# Designing a minibinder against a STAS/SEC14 domain-containing protein

The target is a bacterial STAS/SEC14 domain-containing protein.

Target sequence: MKQQSRDWQCGAHRAHFEEPDTLVAEFSGPISLEEVKETVALYQQTAADHGQYYLIADIGRSQLEAAGRRYMSEKASSDWYHAIIYVGADIVMQTFVKAIALALLFTGKSTFETVFVKTQDEARAWVAQHRLRLKSKAG

Starting binder sequence: SLREEIARVTKDLAKHKAYLKEAEERHKKTSSKREKKAYTEGHAFNSEVLADKTARLEELIKEAQ

A model of the two together, with the target as the first chain:
Amino acid sequence: MKQQSRDWQCGAHRAHFEEPDTLVAEFSGPISLEEVKETVALYQQTAADHGQYYLIADIGRSQLEAAGRRYMSEKASSDWYHAIIYVGADIVMQTFVKAIALALLFTGKSTFETVFVKTQDEARAWVAQHRLRLKSKAG
Amino acid sequence: SLREEIARVTKDLAKHKAYLKEAEERHKKTSSKREKKAYTEGHAFNSEVLADKTARLEELIKEAQ
């Protein structure tokens, strides 16, 4: 399915953009390599459209296999994000997404924070606080 | 600047090394088959990436001298 301007779907997975700067993605079930490729394309397009952004990735009911992990590590960029906030990740998934974050070191000129929370509301609250910290730092 | 990048990457690599140590200790303490399997499956990937990025950091340090 082609991406709509504010809503995205790929198989059982979906995402939408929340203004001014947050992509919210929900993953359900196994994420195939082809679905990872479309996800990376979405993450890249989001940065092209909006600059650096916050990614809230709800992965508590999903699985990411080795081929997808490697593709993400090779094709994603640290320059796309202020932070990635993972919702519902158990220790298994945390292990995998932290390895991907390590692999993205040196893909760009910046780094990003990786955060683990239990709910999307907690993720949005964290984003709001971080956004305030960025504004304070900038002046 | 190159020195600012070195400082940033040094700090981030230290965080990742600390995470790997924490994961290793959790692996020793858990009876969960799922957690032990996750550690085993990801260990080679994590080790390779860490080695590659550490070597790249050492190159950056030499360039700054």

Every structure and every change in binding described here is computed, not measured.

1. Could R8→S in the binder's first helix, with F45→H in its second, give a tighter hold on the target? The parent, meaning the best design so far, is the starting binder, which cannot be placed reliably on the target, so its contacts are unknown. Result: No, a looser hold is predicted. The candidate loses a positive charge and a hydrophobic ring, but its own placement is too uncertain to show which matters.

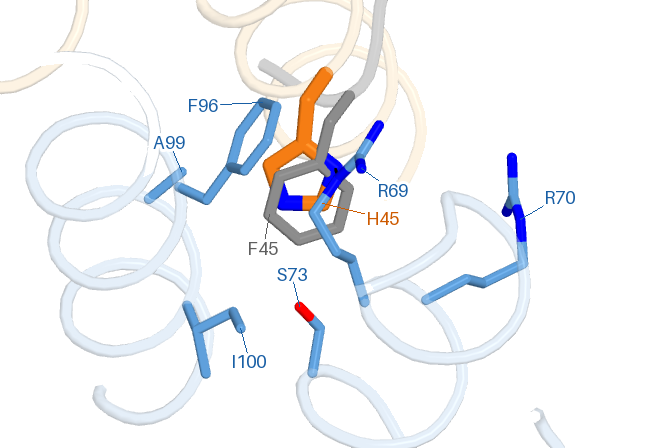
F45→H near target R69, R70, S73 and A99, with the old binder laid onto the new pose, the old side chain gray, the new one orange and target residues blue. Each close-up shows one of several predicted models, with close polar atoms joined by dashes; the text goes by what most predictions agree on, which may be fewer bonds.

2. What is the net effect on binding of F45→Y and L50→G, both in the parent's second helix? Result: A predicted net loss. Glycine may destabilize the helix, or the added hydroxyl may be awkward to bury, but no dependable contacts support either idea.

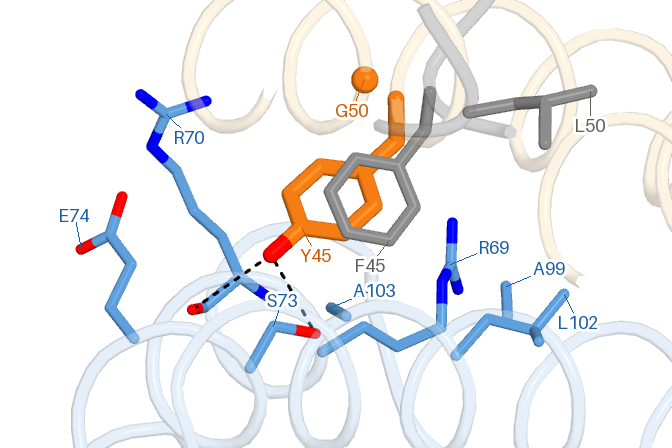
F45→Y and L50→G, with target R70, S73, A99 and A103.

3. Do H16→G in the first helix and E41→Y in the second raise, lower or preserve binding? Result: They lower predicted binding. The interface stays unresolved, leaving a more flexible helix and a lost negative charge as possible causes.

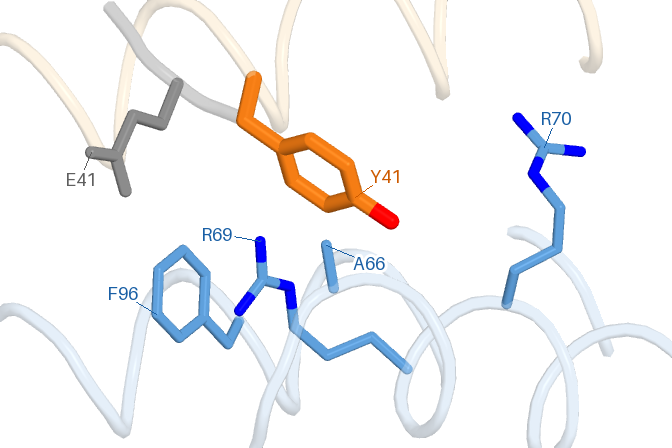
E41→Y beside target A66, R69, R70 and F96.

4. Good or bad for binding: V49→I in the second helix? Result: Neither, by prediction, so the parent keeps V49. Both side chains are branched and hydrophobic, which may explain the similar outcome.

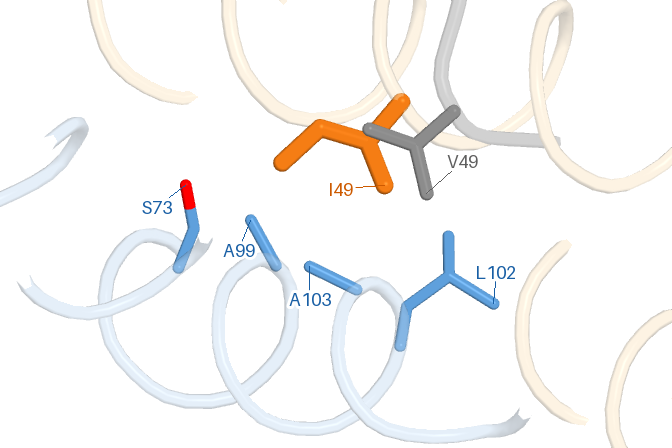
V49→I with target S73, A99, L102 and A103.

5. Would one expect H16→Q and K53→W, one in each helix, to weaken binding relative to the parent? Result: Yes, weaker binding is expected. An amide replaces histidine's ring and a bulky aromatic replaces a flexible lysine, but no trustworthy contacts account for the loss.

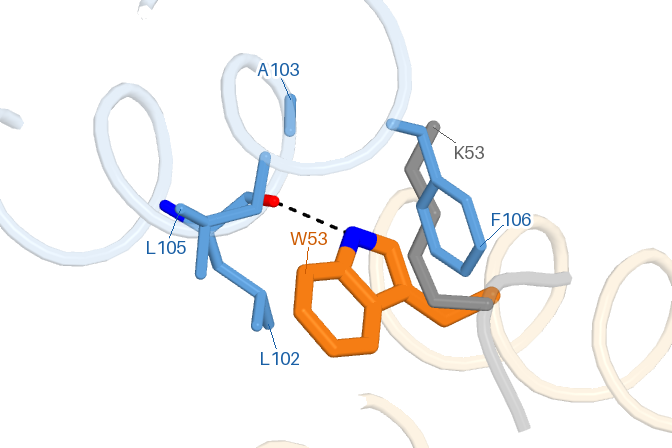
K53→W near target L102, A103, L105 and F106.

6. Could E35→Y, early in the second helix, tighten the binder's hold? Result: No, the modelled hold is looser. Exchanging this acid for a large ring is unfavorable by itself, though the structural reason is unclear.

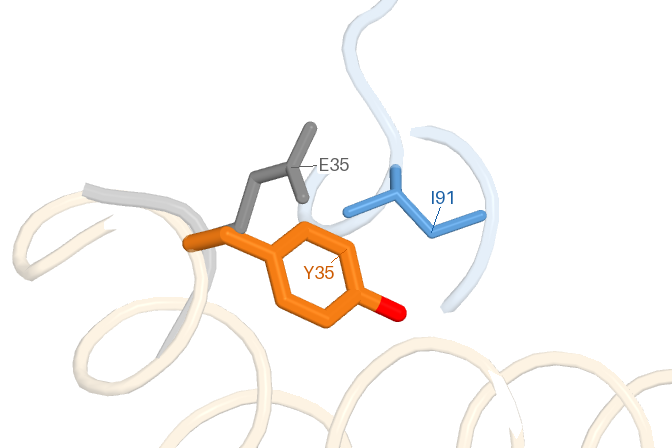
E35→Y beside target I91, with the old binder laid onto the new pose.

7. What is the net effect of giving the parent H16→M in the first helix and N46→Y in the second? Result: A net loss in computed binding. Both side chains become more hydrophobic, yet the candidate still has no well-defined position on the target.

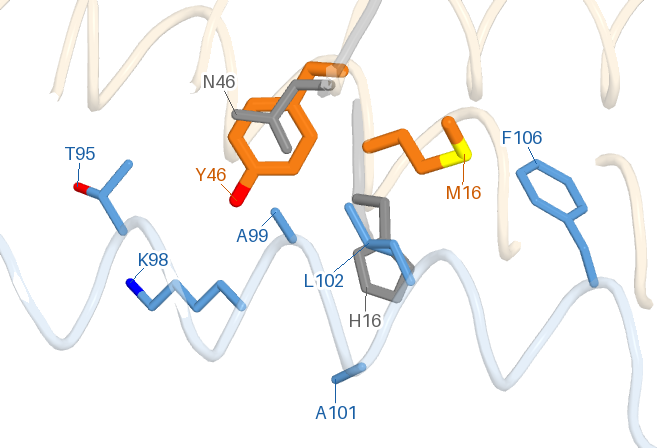
N46→Y and H16→M, with target T95, A99, L102 and F106.

8. Does R56→K, late in the second helix, raise, lower or preserve binding? Result: It preserves predicted binding, perhaps because the positive charge remains. The mutation is not carried forward.

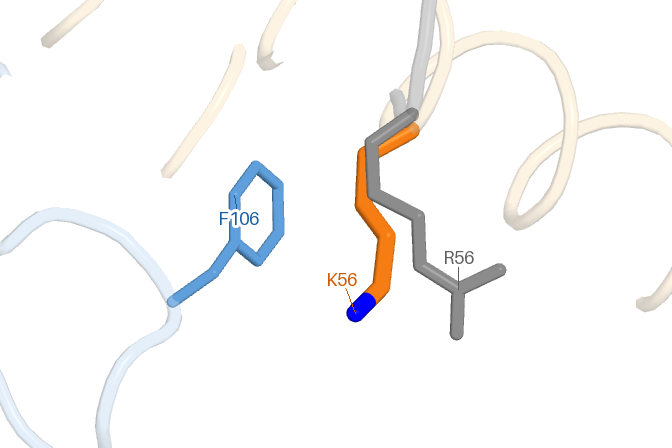
R56→K with target F106.

9. Are Y19→F in the first helix and A44→G in the second good or bad for binding? Result: Neither, according to the prediction, and the parent stays. Removing a hydroxyl and a methyl group may matter little, or the effects may cancel.

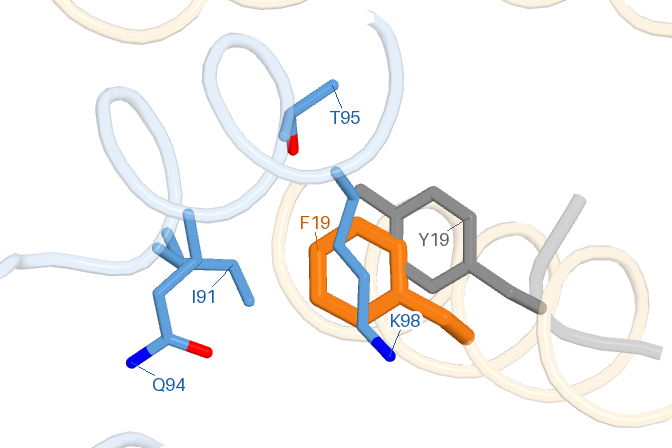
Y19→F near target I91, Q94, T95 and K98.

10. Would one anticipate poorer binding with L13→I in the first helix and E35→N in the second? Result: Yes, poorer binding is anticipated. Both new residues favor helices less than those they replace, a possible cause in the absence of reliable contacts.

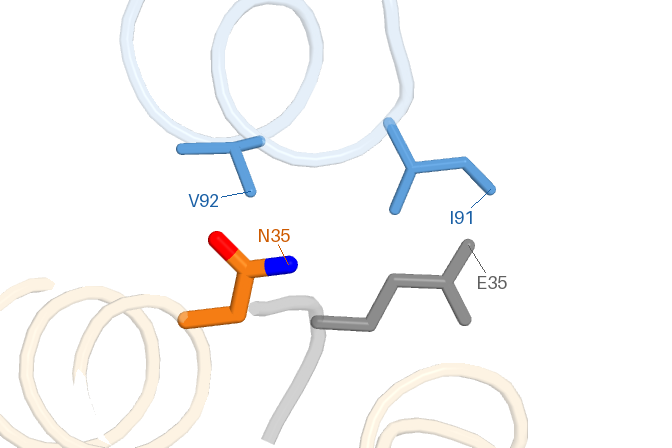
E35→N beside target I91 and V92.

11. Could Y19→F in the first helix and G42→A in the second give a tighter hold? The parent is still the starting binder, with unknown contacts. Result: Yes, a far tighter hold is predicted, and this candidate becomes the parent. It has a well-defined position, with binder F19 resting against target K98, A99 and L102, and binder A42 just grazing target T95, F96 and A99. Since Y19→F brings no gain in candidate 9, alanine steadying the helix is a plausible explanation. Neither mutation is tested alone, however, so the credit belongs to the pair.

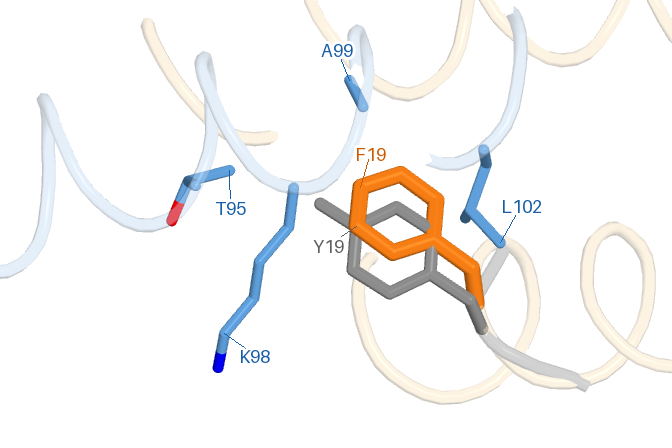
Y19→F with target T95, K98, A99 and L102, the old binder laid onto the new pose.

12. What is the net effect of E41→R? In the parent's second helix, E41 forms a salt bridge with target R69 and lies against target F96. Result: No net effect is predicted, so E41 stays. The arginine loses the bridge and only brushes F96, and the binder shifts. Binder V9 gains contact with target L105 and F106, and binder L13 moves from F106 to L105. Binder D12 also leaves F106, and binder H16 loses its hydrogen bond to target L102. The new packing may offset these losses.

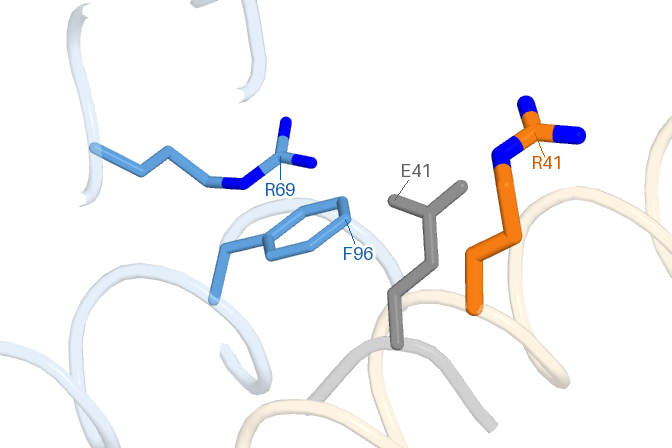
E41→R beside target R69 and F96.

13. Does D12→N raise, lower or preserve binding? In the parent's first helix, D12 sits against target L105 and F106. Result: It raises predicted binding, and the candidate becomes the parent. Binder N12 keeps both contacts and adds a hydrogen bond to the backbone of target L105. A neutral amide probably suits this hydrophobic patch better than a charge does, and unlike aspartate it can donate a hydrogen bond.

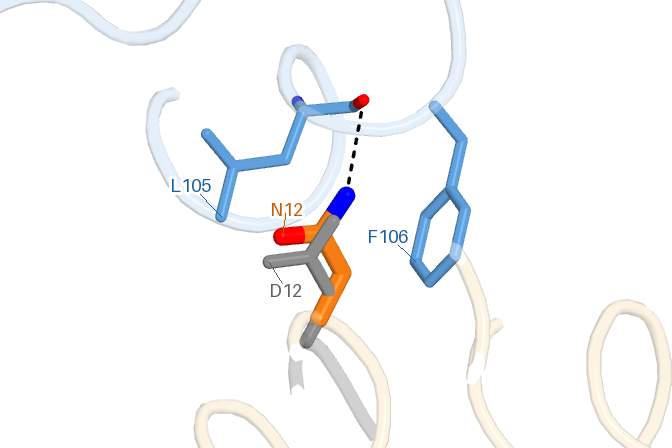
D12→N beside target L105 and F106.

14. Good or bad for binding: R26→F with A38→Q? Binder R26, in the first helix, lies near the similarly charged target K98, while binder A38, in the second, nestles against target V92 and F96. Result: Bad, with a large predicted loss, so the parent stays. Binder F26 reaches target I91, and binder Q38 keeps V92 but loses F96. The binder shifts, so that its R8 hydrogen-bonds to the backbone of target L105 and its V9 meets L105 and F106. Meanwhile its N12 and L13 leave F106, and its H16 loses the hydrogen bond to target L102. Glutamine may be too large for alanine's space, although R26→F could also contribute.

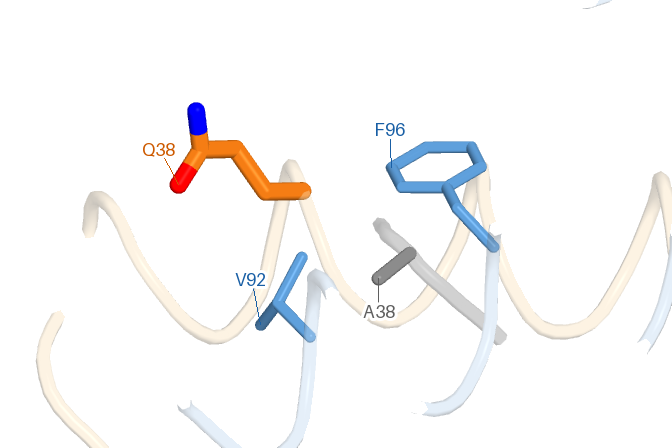
A38→Q beside target V92 and F96.

15. Would one expect K15→Y with E35→V to bind less well than the parent? Binder K15, in the first helix, only skims target L102, L105 and T111, while binder E35 leans on target I91. Result: No, comparable binding is expected, and neither mutation is kept. Binder Y15 lightly contacts L102 and L105, and binder V35 still meets I91. The largely unchanged packing probably explains the outcome.

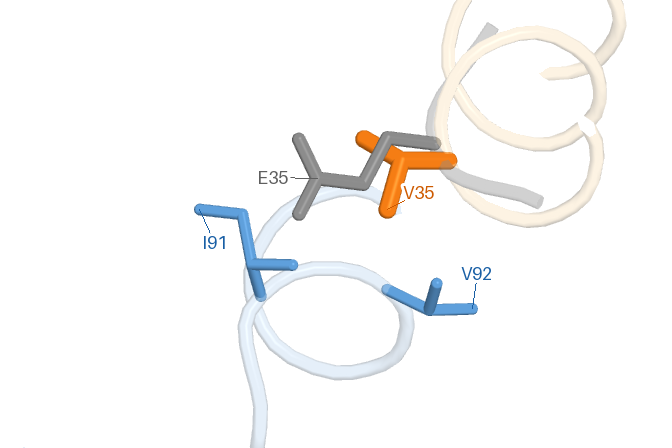
E35→V near target I91 and V92.

16. Could H16→V and R26→K, both in the first helix, tighten the hold? Binder H16 touches target L102 and F106 and hydrogen-bonds to the L102 backbone, while binder R26 sits near target K98. Result: Yes, a tighter hold is predicted, and both mutations are kept. Binder V16 retains only the F106 contact, and binder K26 still puts a positive charge near K98. Elsewhere, binder V49 gains contact with target A103, while binder N46 loses a hydrogen bond to the backbone of target A99. A compact, branched valine may let the surfaces fit together better, but its effect cannot be separated from that of R26→K.

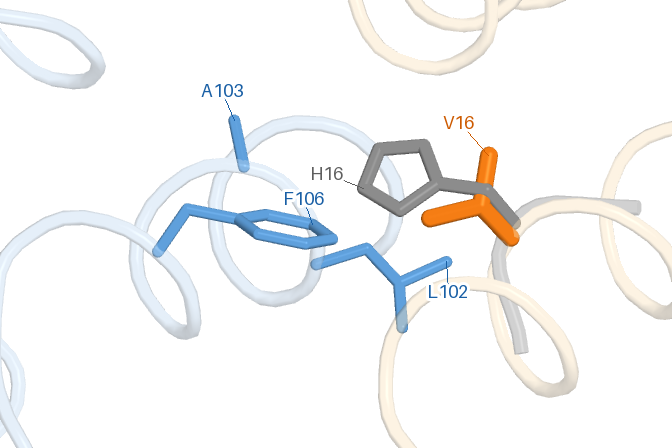
H16→V with target L102, A103 and F106.

The best design overall is candidate 16, which carries D12→N, H16→V, Y19→F, R26→K and G42→A. Its interface is modelled with confidence, and it is predicted to bind far better than the starting binder.

Final binder sequence: SLREEIARVTKNLAKVKAFLKEAEEKHKKTSSKREKKAYTEAHAFNSEVLADKTARLEELIKEAQ

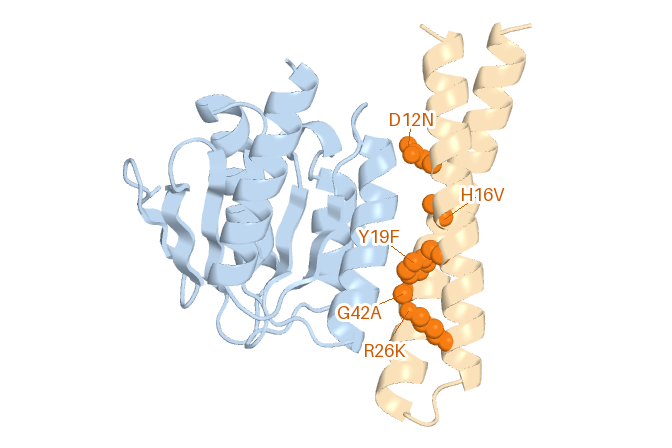
The whole final complex, with the target pale blue, the binder pale orange and side chains that differ from the start as orange spheres.

The predictions favor a binder that covers the target's helical, largely hydrophobic surface from I91 to F106. On the binder's first helix, that means aromatic F19 against target K98, A99 and L102, aliphatic L13 and V16 against target F106, and neutral N12 hydrogen-bonding to the backbone of target L105.

On the second helix, they favor small alanines at 38 and 42, near target F96. Binder F45 lays a ring across target R70, S73, A99 and A103, and binder V49 and K53 help cover target F106. Binder E35, Y39 and N46 meet target I91, T95 and A99, respectively. Binder R34, E41 and E48 form salt bridges with target D90, R69 and R70, although the E41 bridge appears dispensable.

The predictions disfavor tyrosine at binder position 35, at least in the starting design. Evidence from paired mutations is less certain, but cautions against enlarging binder A38, making binder F45 more polar, and placing glycine at 16 or 50.